Mutating a nanobody against a Listeria floridensis DUF1433 protein

A phenylalanine in a surface loop, offering both its ring and its backbone to a partner, marked the site studied here on the DUF1433 domain-containing protein of Listeria floridensis. The site also took in several strands, further loops and some helical aspartates. The binder was a nanobody of 124 residues. Nothing here was measured: every structure and every outcome was a computed prediction.

Target sequence: MKNQEKELIQEQKPRIEKFLNYNFNNIKSISLTNTYTNPTGVVHIEGYINDDKKLWIDAAVSGKNGVEVVNVTNYIDDHYVKPQYRYKFKNVTDIETEEKAKKKESSSTTTPKKRTFSSRYLR

Starting nanobody: QVQLVESGGGLVQAGGSLKVSCAASGRTFSKTDMAWFRQAPGKEREFVSGITWSGSTEYADSVKGRFTISRDNTKNTVSLQMDSLKPEDTAVYYCAARPNPLDSLRDADLYMYWGQGTQVTVSS

In silico complex, binder last:
């Protein structure tokens, strides 16, 4: 297995895990096994969940930030999907946006009258 | 693995009609959104039309009323009927697919599988 393949898998694994755990129940383990490049040049990461190779997954590195959605078997989709996401998944960027919004909500339960100073100093 | 192959492109005179099709092979497409994008030389790829796994459709403003997207889940195909073609429609047309519906059909970054494209040329 090439070092570039291992680096890509490690880089994208958090995004793949985030998508799967957010949209599906009972994800006990996620194994990412290899990459391939389809004829149009898009790199894909293959794997499976729950130590069962019949429960395969396929993630395209297609977005600006990498993986946004993960393709799963019909069995996974039919038996593991959370009911609220059966007809509409949340992609990784949207999950991240939601997480940022929750952090802001918890830190500003009372509305500050003005917030003219940023906590970051452009470092 | 999933592969998409487009067909049906060609040369047509302005005002004419053409149908492009995209055949998907590999694992299941029962819950897959599909879309057509196009790219003319020197231009960015743009959304043309999309269809959700449940059959809801979306069209770019420039093609509304002229183009009709349809799908056949039993054959794993999506088609784009293009009527009243204009020279501005000249482009390579790409089929794209992704699992399960998301909020927008228009965002190319959300599509996992892409075809190699089929050329549509509209002469004036």
């Amino acid at each position: 297995m090439k070092n570039q393949e291992k680096e890509l898998i490690q880089e994208q694994k958090p995004r793949i895990e985030k998508f799967l755990n957010y949209n599906f129940n009972n994800i006990k383990s996620i194994s990412l096994t290899n990459t391939y490049t389809n004829p149009t040049g898009v790199v894909h990461i293959e794997g499976y969940i729950n130590d069962d190779k019949k429960l395969w997954i396929d993630a395209a590195v297609s977005g600006k930030n990498g993986v946004e959605v993960v393709n799963v078997t019909n069995y996974i989709d039919d038996h593991y999907v959370k009911p609220q996401y059966r007809y509409k998944f949340k992609n990784v960027t949207d999950i991240e946006t939601e997480e940022k919004a929750k952090k802001k909500e918890s830190s500003s339960t009372t509305t500050p009258k003005k917030r003219t100073f940023s906590s970051r100093y452009l470092r | 693995q999933v592969q998409l192959v487009e067909s049906g492109g060609g040369l047509v005179q302005a005002g004419g009609s053409l149908k492009v099709s995209c055949a998907a092979s590999g694992r299941t497409f029962s819950k897959t959104d599909m879309a057509w994008f196009r790219q003319a030389p020197g231009k960015e790829r743009e959304f043309v039309s999309g269809i959700t796994w449940s059959g809801s459709t979306e069209y770019a403003d420039s093609v509304k009323g002229r183009f009709t997207i349809s799908r056949d889940n039993t054959k794993n195909t999506v088609s784009l009927q293009m009527d009243s073609l204009k020279p501005e429609d000249t482009a390579v047309y790409y089929c794209a697919a992704r699992p399960n519906p998301l909020d927008s059909l228009r965002d190319a970054d959300l599509y996992m599988y892409w075809g190699q494209g089929t050329q549509v040329t509209v002469s004036s």

Residues are numbered sequentially along each chain, without an antibody scheme. At the start, the nanobody's CDR3 supplied most of the interface, reaching from that target phenylalanine, Phe89, to the strands bearing target His44, Val69 and Asn71. Each mutant was made from the best design so far, the incumbent, and compared with it.

1. Lys31 to Tyr, in CDR1, left the nanobody's predicted hold on the target looser than at the start. The lysine had formed salt bridges with target Asp77 and Asp78, both in a helix, whereas the mutant could not be placed reliably. A neutral ring cannot replace a positive charge beside two carboxylates, which was the likely problem. Lys31 stayed.

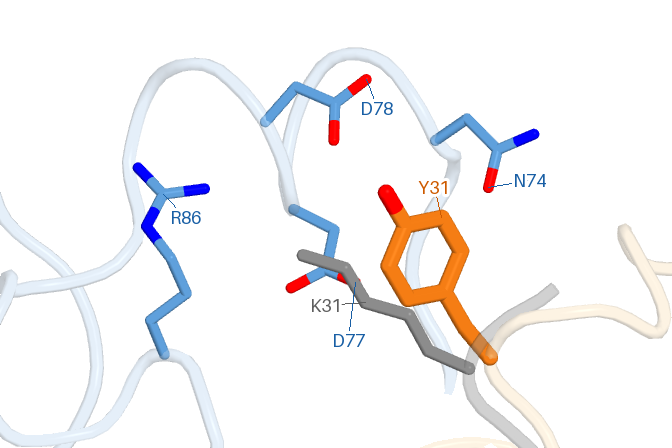
Lys31 to Tyr, laid onto the earlier pose near target Asp77 and Asp78, with the old side chain gray, the new one orange and target residues blue. These views use one predicted model apiece and draw its polar contacts as dashes; the discussion ignores those that don't recur across predictions.

2. Predicted affinity after Tyr113 to Phe, in CDR3, stood below that of the incumbent. The tyrosine had rested against target His44 and Asn71 and hydrogen-bonded to the latter. Phenylalanine kept that packing and also touched target Asp58, while binder Phe29 met target Asn71, but the hydrogen bond was gone. The hydroxyl was apparently worth more than the added packing, and the tyrosine was retained.

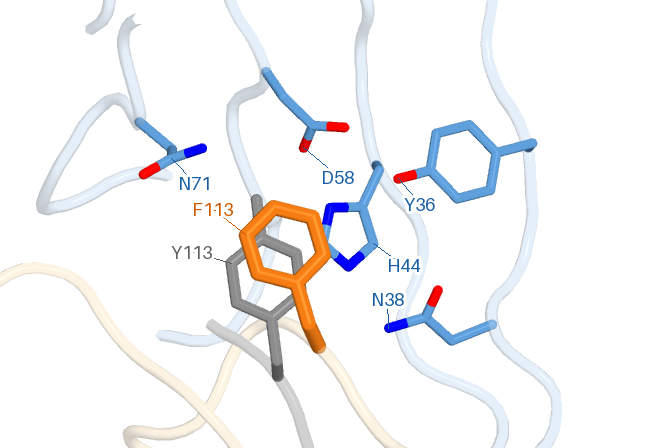
Tyr113 to Phe, with target His44, Asp58 and Asn71.

3. For the Met112 to Leu mutant, also in CDR3, binding was expected to be stronger than the incumbent's. Leucine preserved the hydrogen bond from its backbone to target His44 and still lay against target Ala60, Val69 and Asn71, though it gave up methionine's contacts with target Asp58 and Ala59. An aliphatic side chain is a reasonable match for alanine and valine, but the contacts did not explain the gain. This mutant became the incumbent.

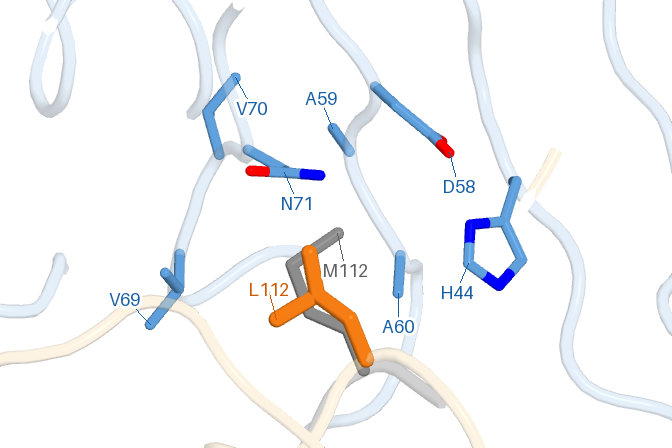
Met112 to Leu, with target His44, Ala60, Val69 and Asn71.

4. In the model, Tyr113 to Asn rendered the binder far less sticky toward the target. In the incumbent, the tyrosine leaned on target His44 and hydrogen-bonded to both target Asp58 and Asn71. The mutant had no dependable binding geometry and was dropped. Asparagine can make hydrogen bonds too, but it has no ring and was probably too short to reach the same partners.

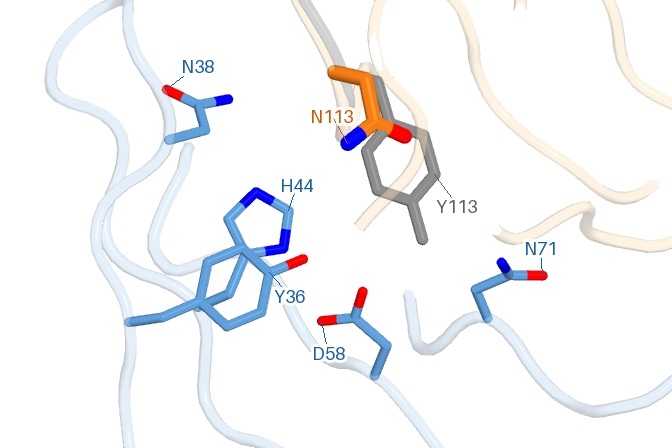
Tyr113 to Asn, laid onto the earlier pose near target His44, Asp58 and Asn71.

5. Take next Phe29 to Arg in CDR1, together with Tyr113 to His. The pair hurt predicted binding badly and was discarded. Binder Phe29 had only grazed target Asn71 and Asn74, while binder Tyr113 had made the packing and hydrogen bonds just described. The mutant's placement was uncertain. The earlier results made loss of the tyrosine a plausible cause, but the arginine's share could not be separated.

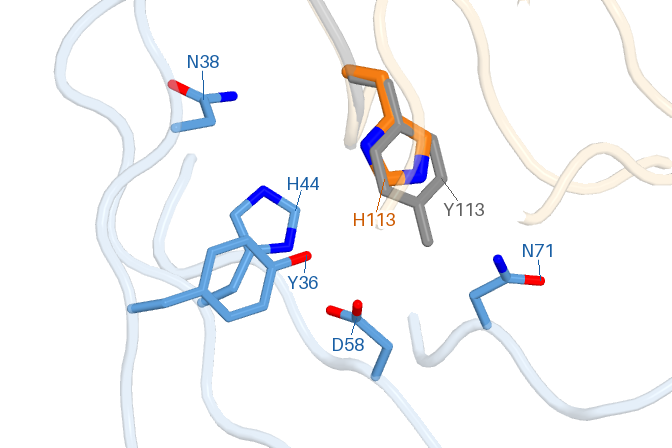
Tyr113 to His, with target His44, Asp58 and Asn71.

6. Computationally, the binder carrying Leu102 to Thr and Tyr111 to Leu, both in CDR3, bound very unfavorably compared with the incumbent. Leu102 had lain against target Val69 and Phe89, whereas Tyr111 had merely brushed target Ser62. No convincing complex emerged. A small, polar threonine may have served that hydrophobic patch poorly, although neither mutation was tested alone. Neither was kept.

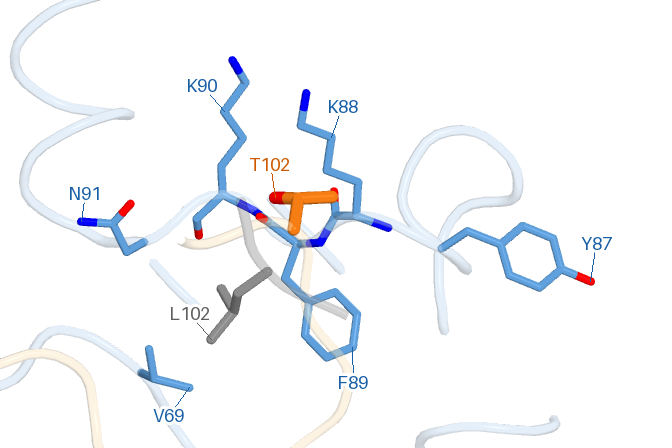
Leu102 to Thr, laid onto the earlier pose near target Val69 and Phe89.

7. Leu110 to Tyr, in CDR3, left the modelled hold far looser than the incumbent's. The leucine had nestled against target Glu68, Val69 and Asn91, and with tyrosine the nanobody found no well-defined position. The longer, rigid side chain may not have fitted there, so the leucine remained.

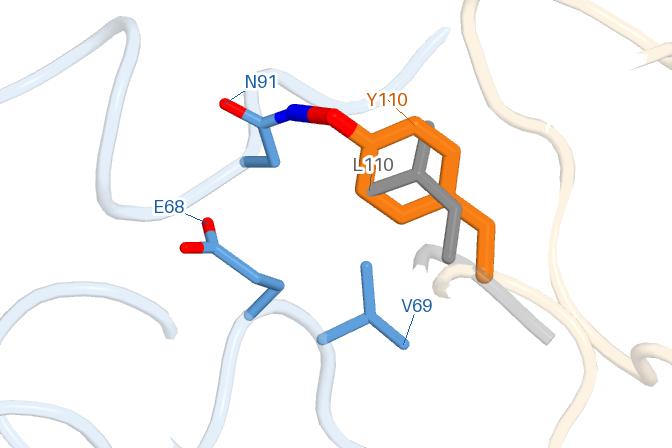
Leu110 to Tyr, with target Glu68, Val69 and Asn91.

8. Computed affinity after Arg27 to Lys, in CDR1, stood about level with the incumbent's. Both side chains lay against target Trp56. Each offers a long aliphatic stem and a positive tip, which suit an indole ring, and that presumably made them interchangeable. With nothing gained, Arg27 stayed.

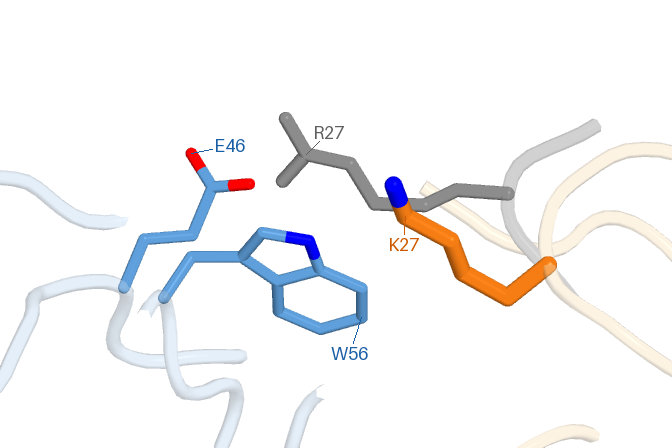
Arg27 to Lys, with target Glu46 and Trp56.

9. For the Asp103 to Phe mutant, in CDR3, binding was expected to be much weaker than the incumbent's. The aspartate had both touched target Lys88 and formed a salt bridge with it. Phenylalanine still touched the lysine but could not pair with its charge. Trading an ion pair for hydrophobic bulk in polar surroundings seemed the likely cost, and the mutation was rejected.

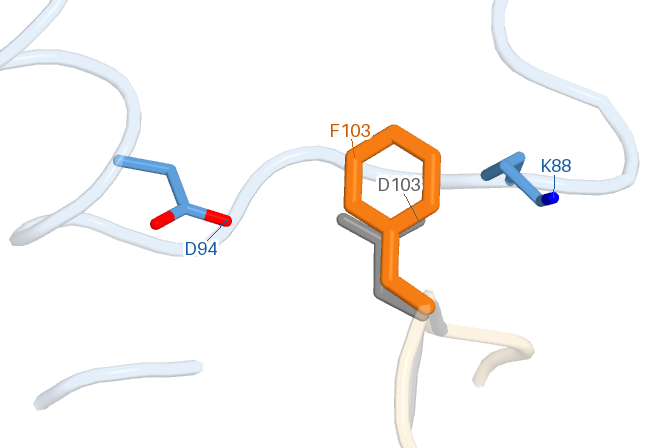
Asp103 to Phe, with target Lys88 and Asp94.

10. Asn100 to Arg and Pro101 to Leu, neighbors in CDR3, together rendered the binder stickier in the prediction. Previously, Asn100 had scarcely reached target Phe89, while Pro101 had rested on target Tyr87 and made a main-chain hydrogen bond with Phe89. Now Arg100 formed a salt bridge with target Asp77, hydrogen-bonded to the backbone of target Arg86 and lay along target Tyr87 and Phe89. Leu101 covered target Val69 and Phe89, and binder Arg100 and Leu102 both paired backbone to backbone with target Phe89. Nearby contacts shifted as well: binder Leu102 moved its packing from target Phe89 to Lys88, and binder Lys31 lost its bridge to target Asp77. Fuller engagement of the target loop probably explained the gain, though neither mutation could be credited alone. Both were carried forward.

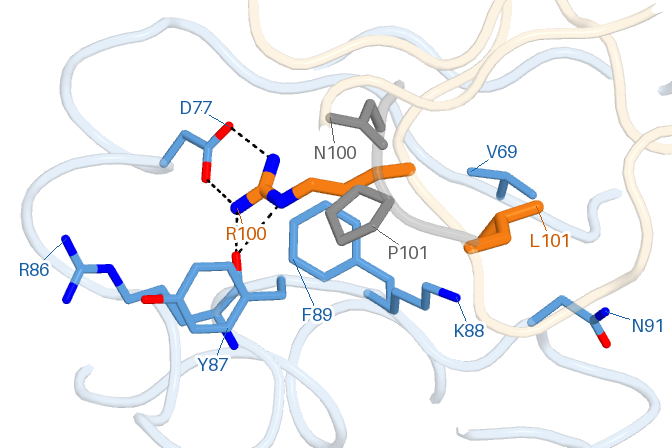
Asn100 to Arg and Pro101 to Leu, with target Val69, Asp77, Arg86, Tyr87 and Phe89.

11. Consider Leu110 to Gly. It hurt predicted binding severely. The leucine had been in contact with target Glu68 and Asn91, and glycine made no lasting contact at all. Binder Asp109 also lost its packing against target Gly63, as did binder Leu112 against target Asn71. Removing the side chain and freeing the backbone may have loosened this whole stretch of CDR3. The incumbent stood.

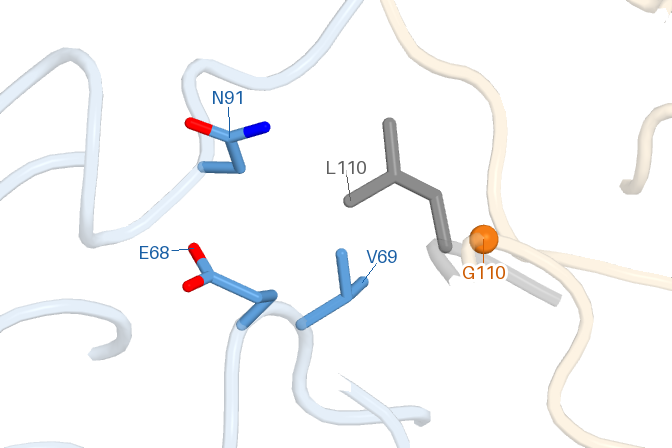
Leu110 to Gly, with target Glu68, Val69 and Asn91.

12. Computationally, the binder carrying Leu101 to Tyr bound much less favorably than the incumbent. Tyrosine lay against target Tyr87 and Lys88, abandoning the leucine's place on target Val69 and Phe89. Binder Arg100 lost its packing with target Tyr87 and its main-chain bond to Phe89, and a salt bridge gained between binder Asp103 and target Lys88 did not compensate. The larger ring seemed to upset the pairing of the two loops, so Leu101 was kept.

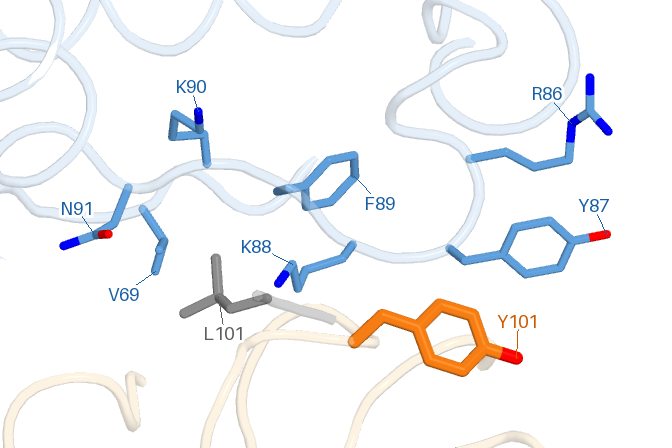
Leu101 to Tyr, with target Val69, Tyr87, Lys88 and Phe89.

13. Leu112 to Tyr left the predicted hold far looser than the incumbent's. Tyrosine still touched target Ala60 and Val69, but lost the contact with target Asn71 and the backbone hydrogen bond to target His44. Among other shifts, the backbone of binder Ser30 let go of target Asn74, and binder Pro99 left target Asn71. Such scattered losses suggested that the bulky ring had unseated the nanobody. The mutant was set aside.

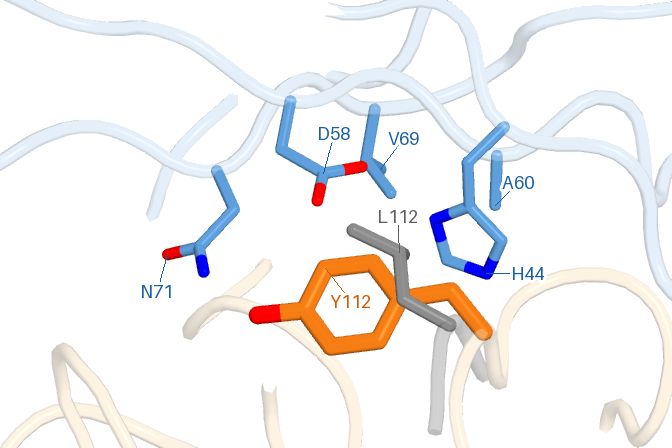
Leu112 to Tyr, with target His44, Ala60, Val69 and Asn71.

14. Predicted affinity after Ser104 to Asp, in CDR3, stood above the incumbent's. Neither residue made a persistent contact with the target, so the contacts offered no explanation. Longer-range electrostatics or an effect on the loop's shape were possible, but remained guesses. Asp104 was carried forward.

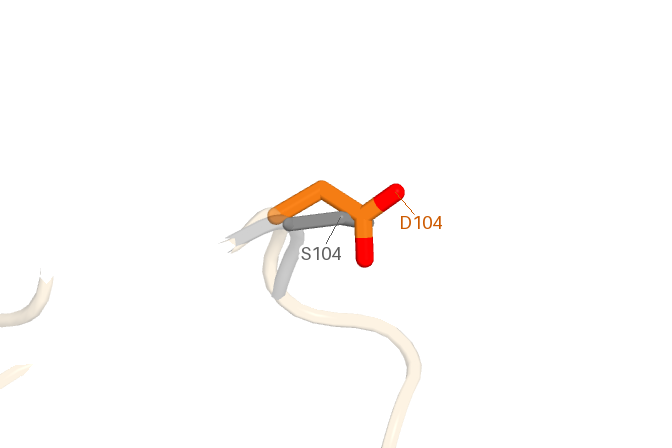
Ser104 to Asp, with no target residue close enough to be drawn.

15. For the mutant combining Arg100 to Val and Asp109 to Ser, both in CDR3, binding was expected to be weaker than the incumbent's. Valine retained the contact with target Tyr87 and the main-chain bond to Phe89, but lost the salt bridge to target Asp77, the bond to target Arg86 and the packing against Phe89. Serine kept the backbone bond to target Ser62 but no longer touched target Gly63. Binder Tyr113 also lost packing against target Asp58 and Asn71. The arginine's missing interactions were a plausible cause, though the two effects were not separated. Neither mutation was adopted.

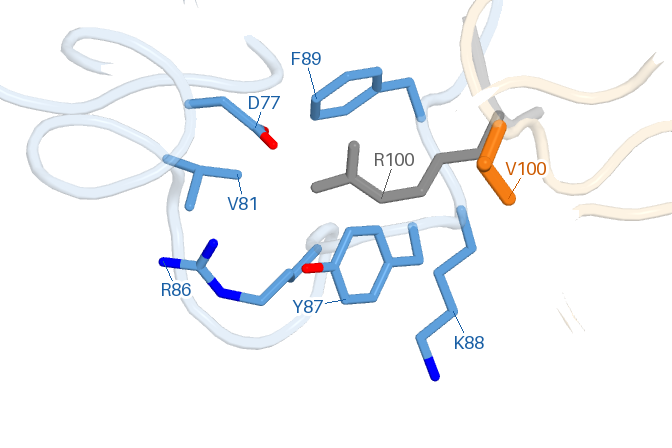
Arg100 to Val, with target Asp77, Arg86, Tyr87 and Phe89.

16. Leu112 to Met, restoring the starting residue, rendered the binder stickier than the incumbent in the model. Methionine kept all of leucine's contacts and added packing against target His44, Asp58 and Ala59, while binder Tyr113 ceased to pack against Asp58. Greater reach could not be the whole explanation, because the opposite swap had been favored in mutant 3. The preference may have depended on the intervening CDR3 mutations, or reflected variability in the predictions. Met112 was kept.

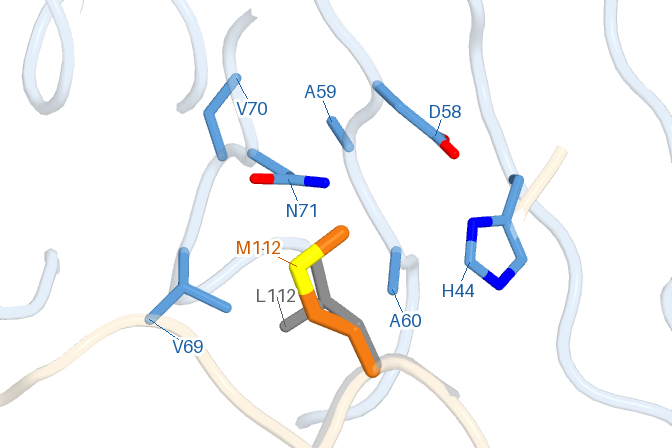
Leu112 to Met, with target His44, Asp58, Ala59, Ala60, Val69 and Asn71.

That last mutant was the best design overall. It differed from the start by Asn100 to Arg, Pro101 to Leu and Ser104 to Asp, was predicted to bind far better, and had a confidently modelled interface.

Final nanobody: QVQLVESGGGLVQAGGSLKVSCAASGRTFSKTDMAWFRQAPGKEREFVSGITWSGSTEYADSVKGRFTISRDNTKNTVSLQMDSLKPEDTAVYYCAARPRLLDDLRDADLYMYWGQGTQVTVSS

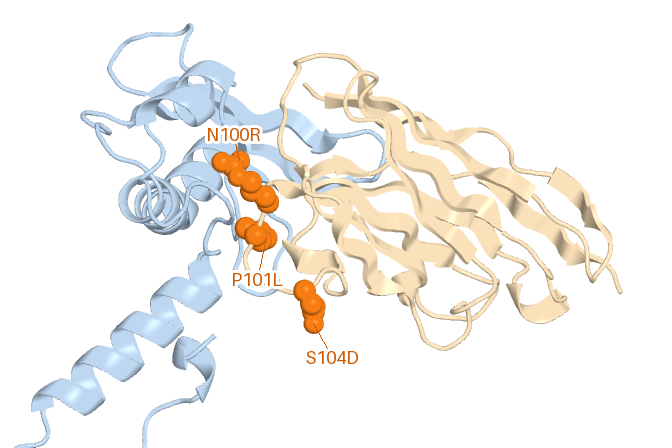
The whole final complex, with the target pale blue, the binder pale orange and the side chains that differ from the start as orange spheres.

The predictions favored a binder whose CDR3 engaged both the target's Phe89 loop and its strands. At the loop, they favored binder Arg100 and Leu101 as a pair: a long cation reaching target Asp77 and an aliphatic side chain covering target Val69 and Phe89, with main-chain bonds to Phe89 from binder positions 100 and 102. Aspartate was preferred to phenylalanine at binder position 103, although its final partner was target Asn91 rather than Lys88, and to serine at 104, for reasons unknown.

Along the strands and their adjoining loops, the predictions favored leucine at binder position 110, methionine or leucine at 112, and tyrosine at 113, which combined packing against target His44 with hydrogen bonds to target Asp58 and Asn71. In CDR1, they favored Lys31 facing the target's helical aspartates and accepted arginine or lysine at 27, against target Trp56. The binder changes they counselled against were aromatic replacements at 31, 101, 103, 110 and 112, glycine at 110, and giving up either the ring or the hydroxyl of Tyr113.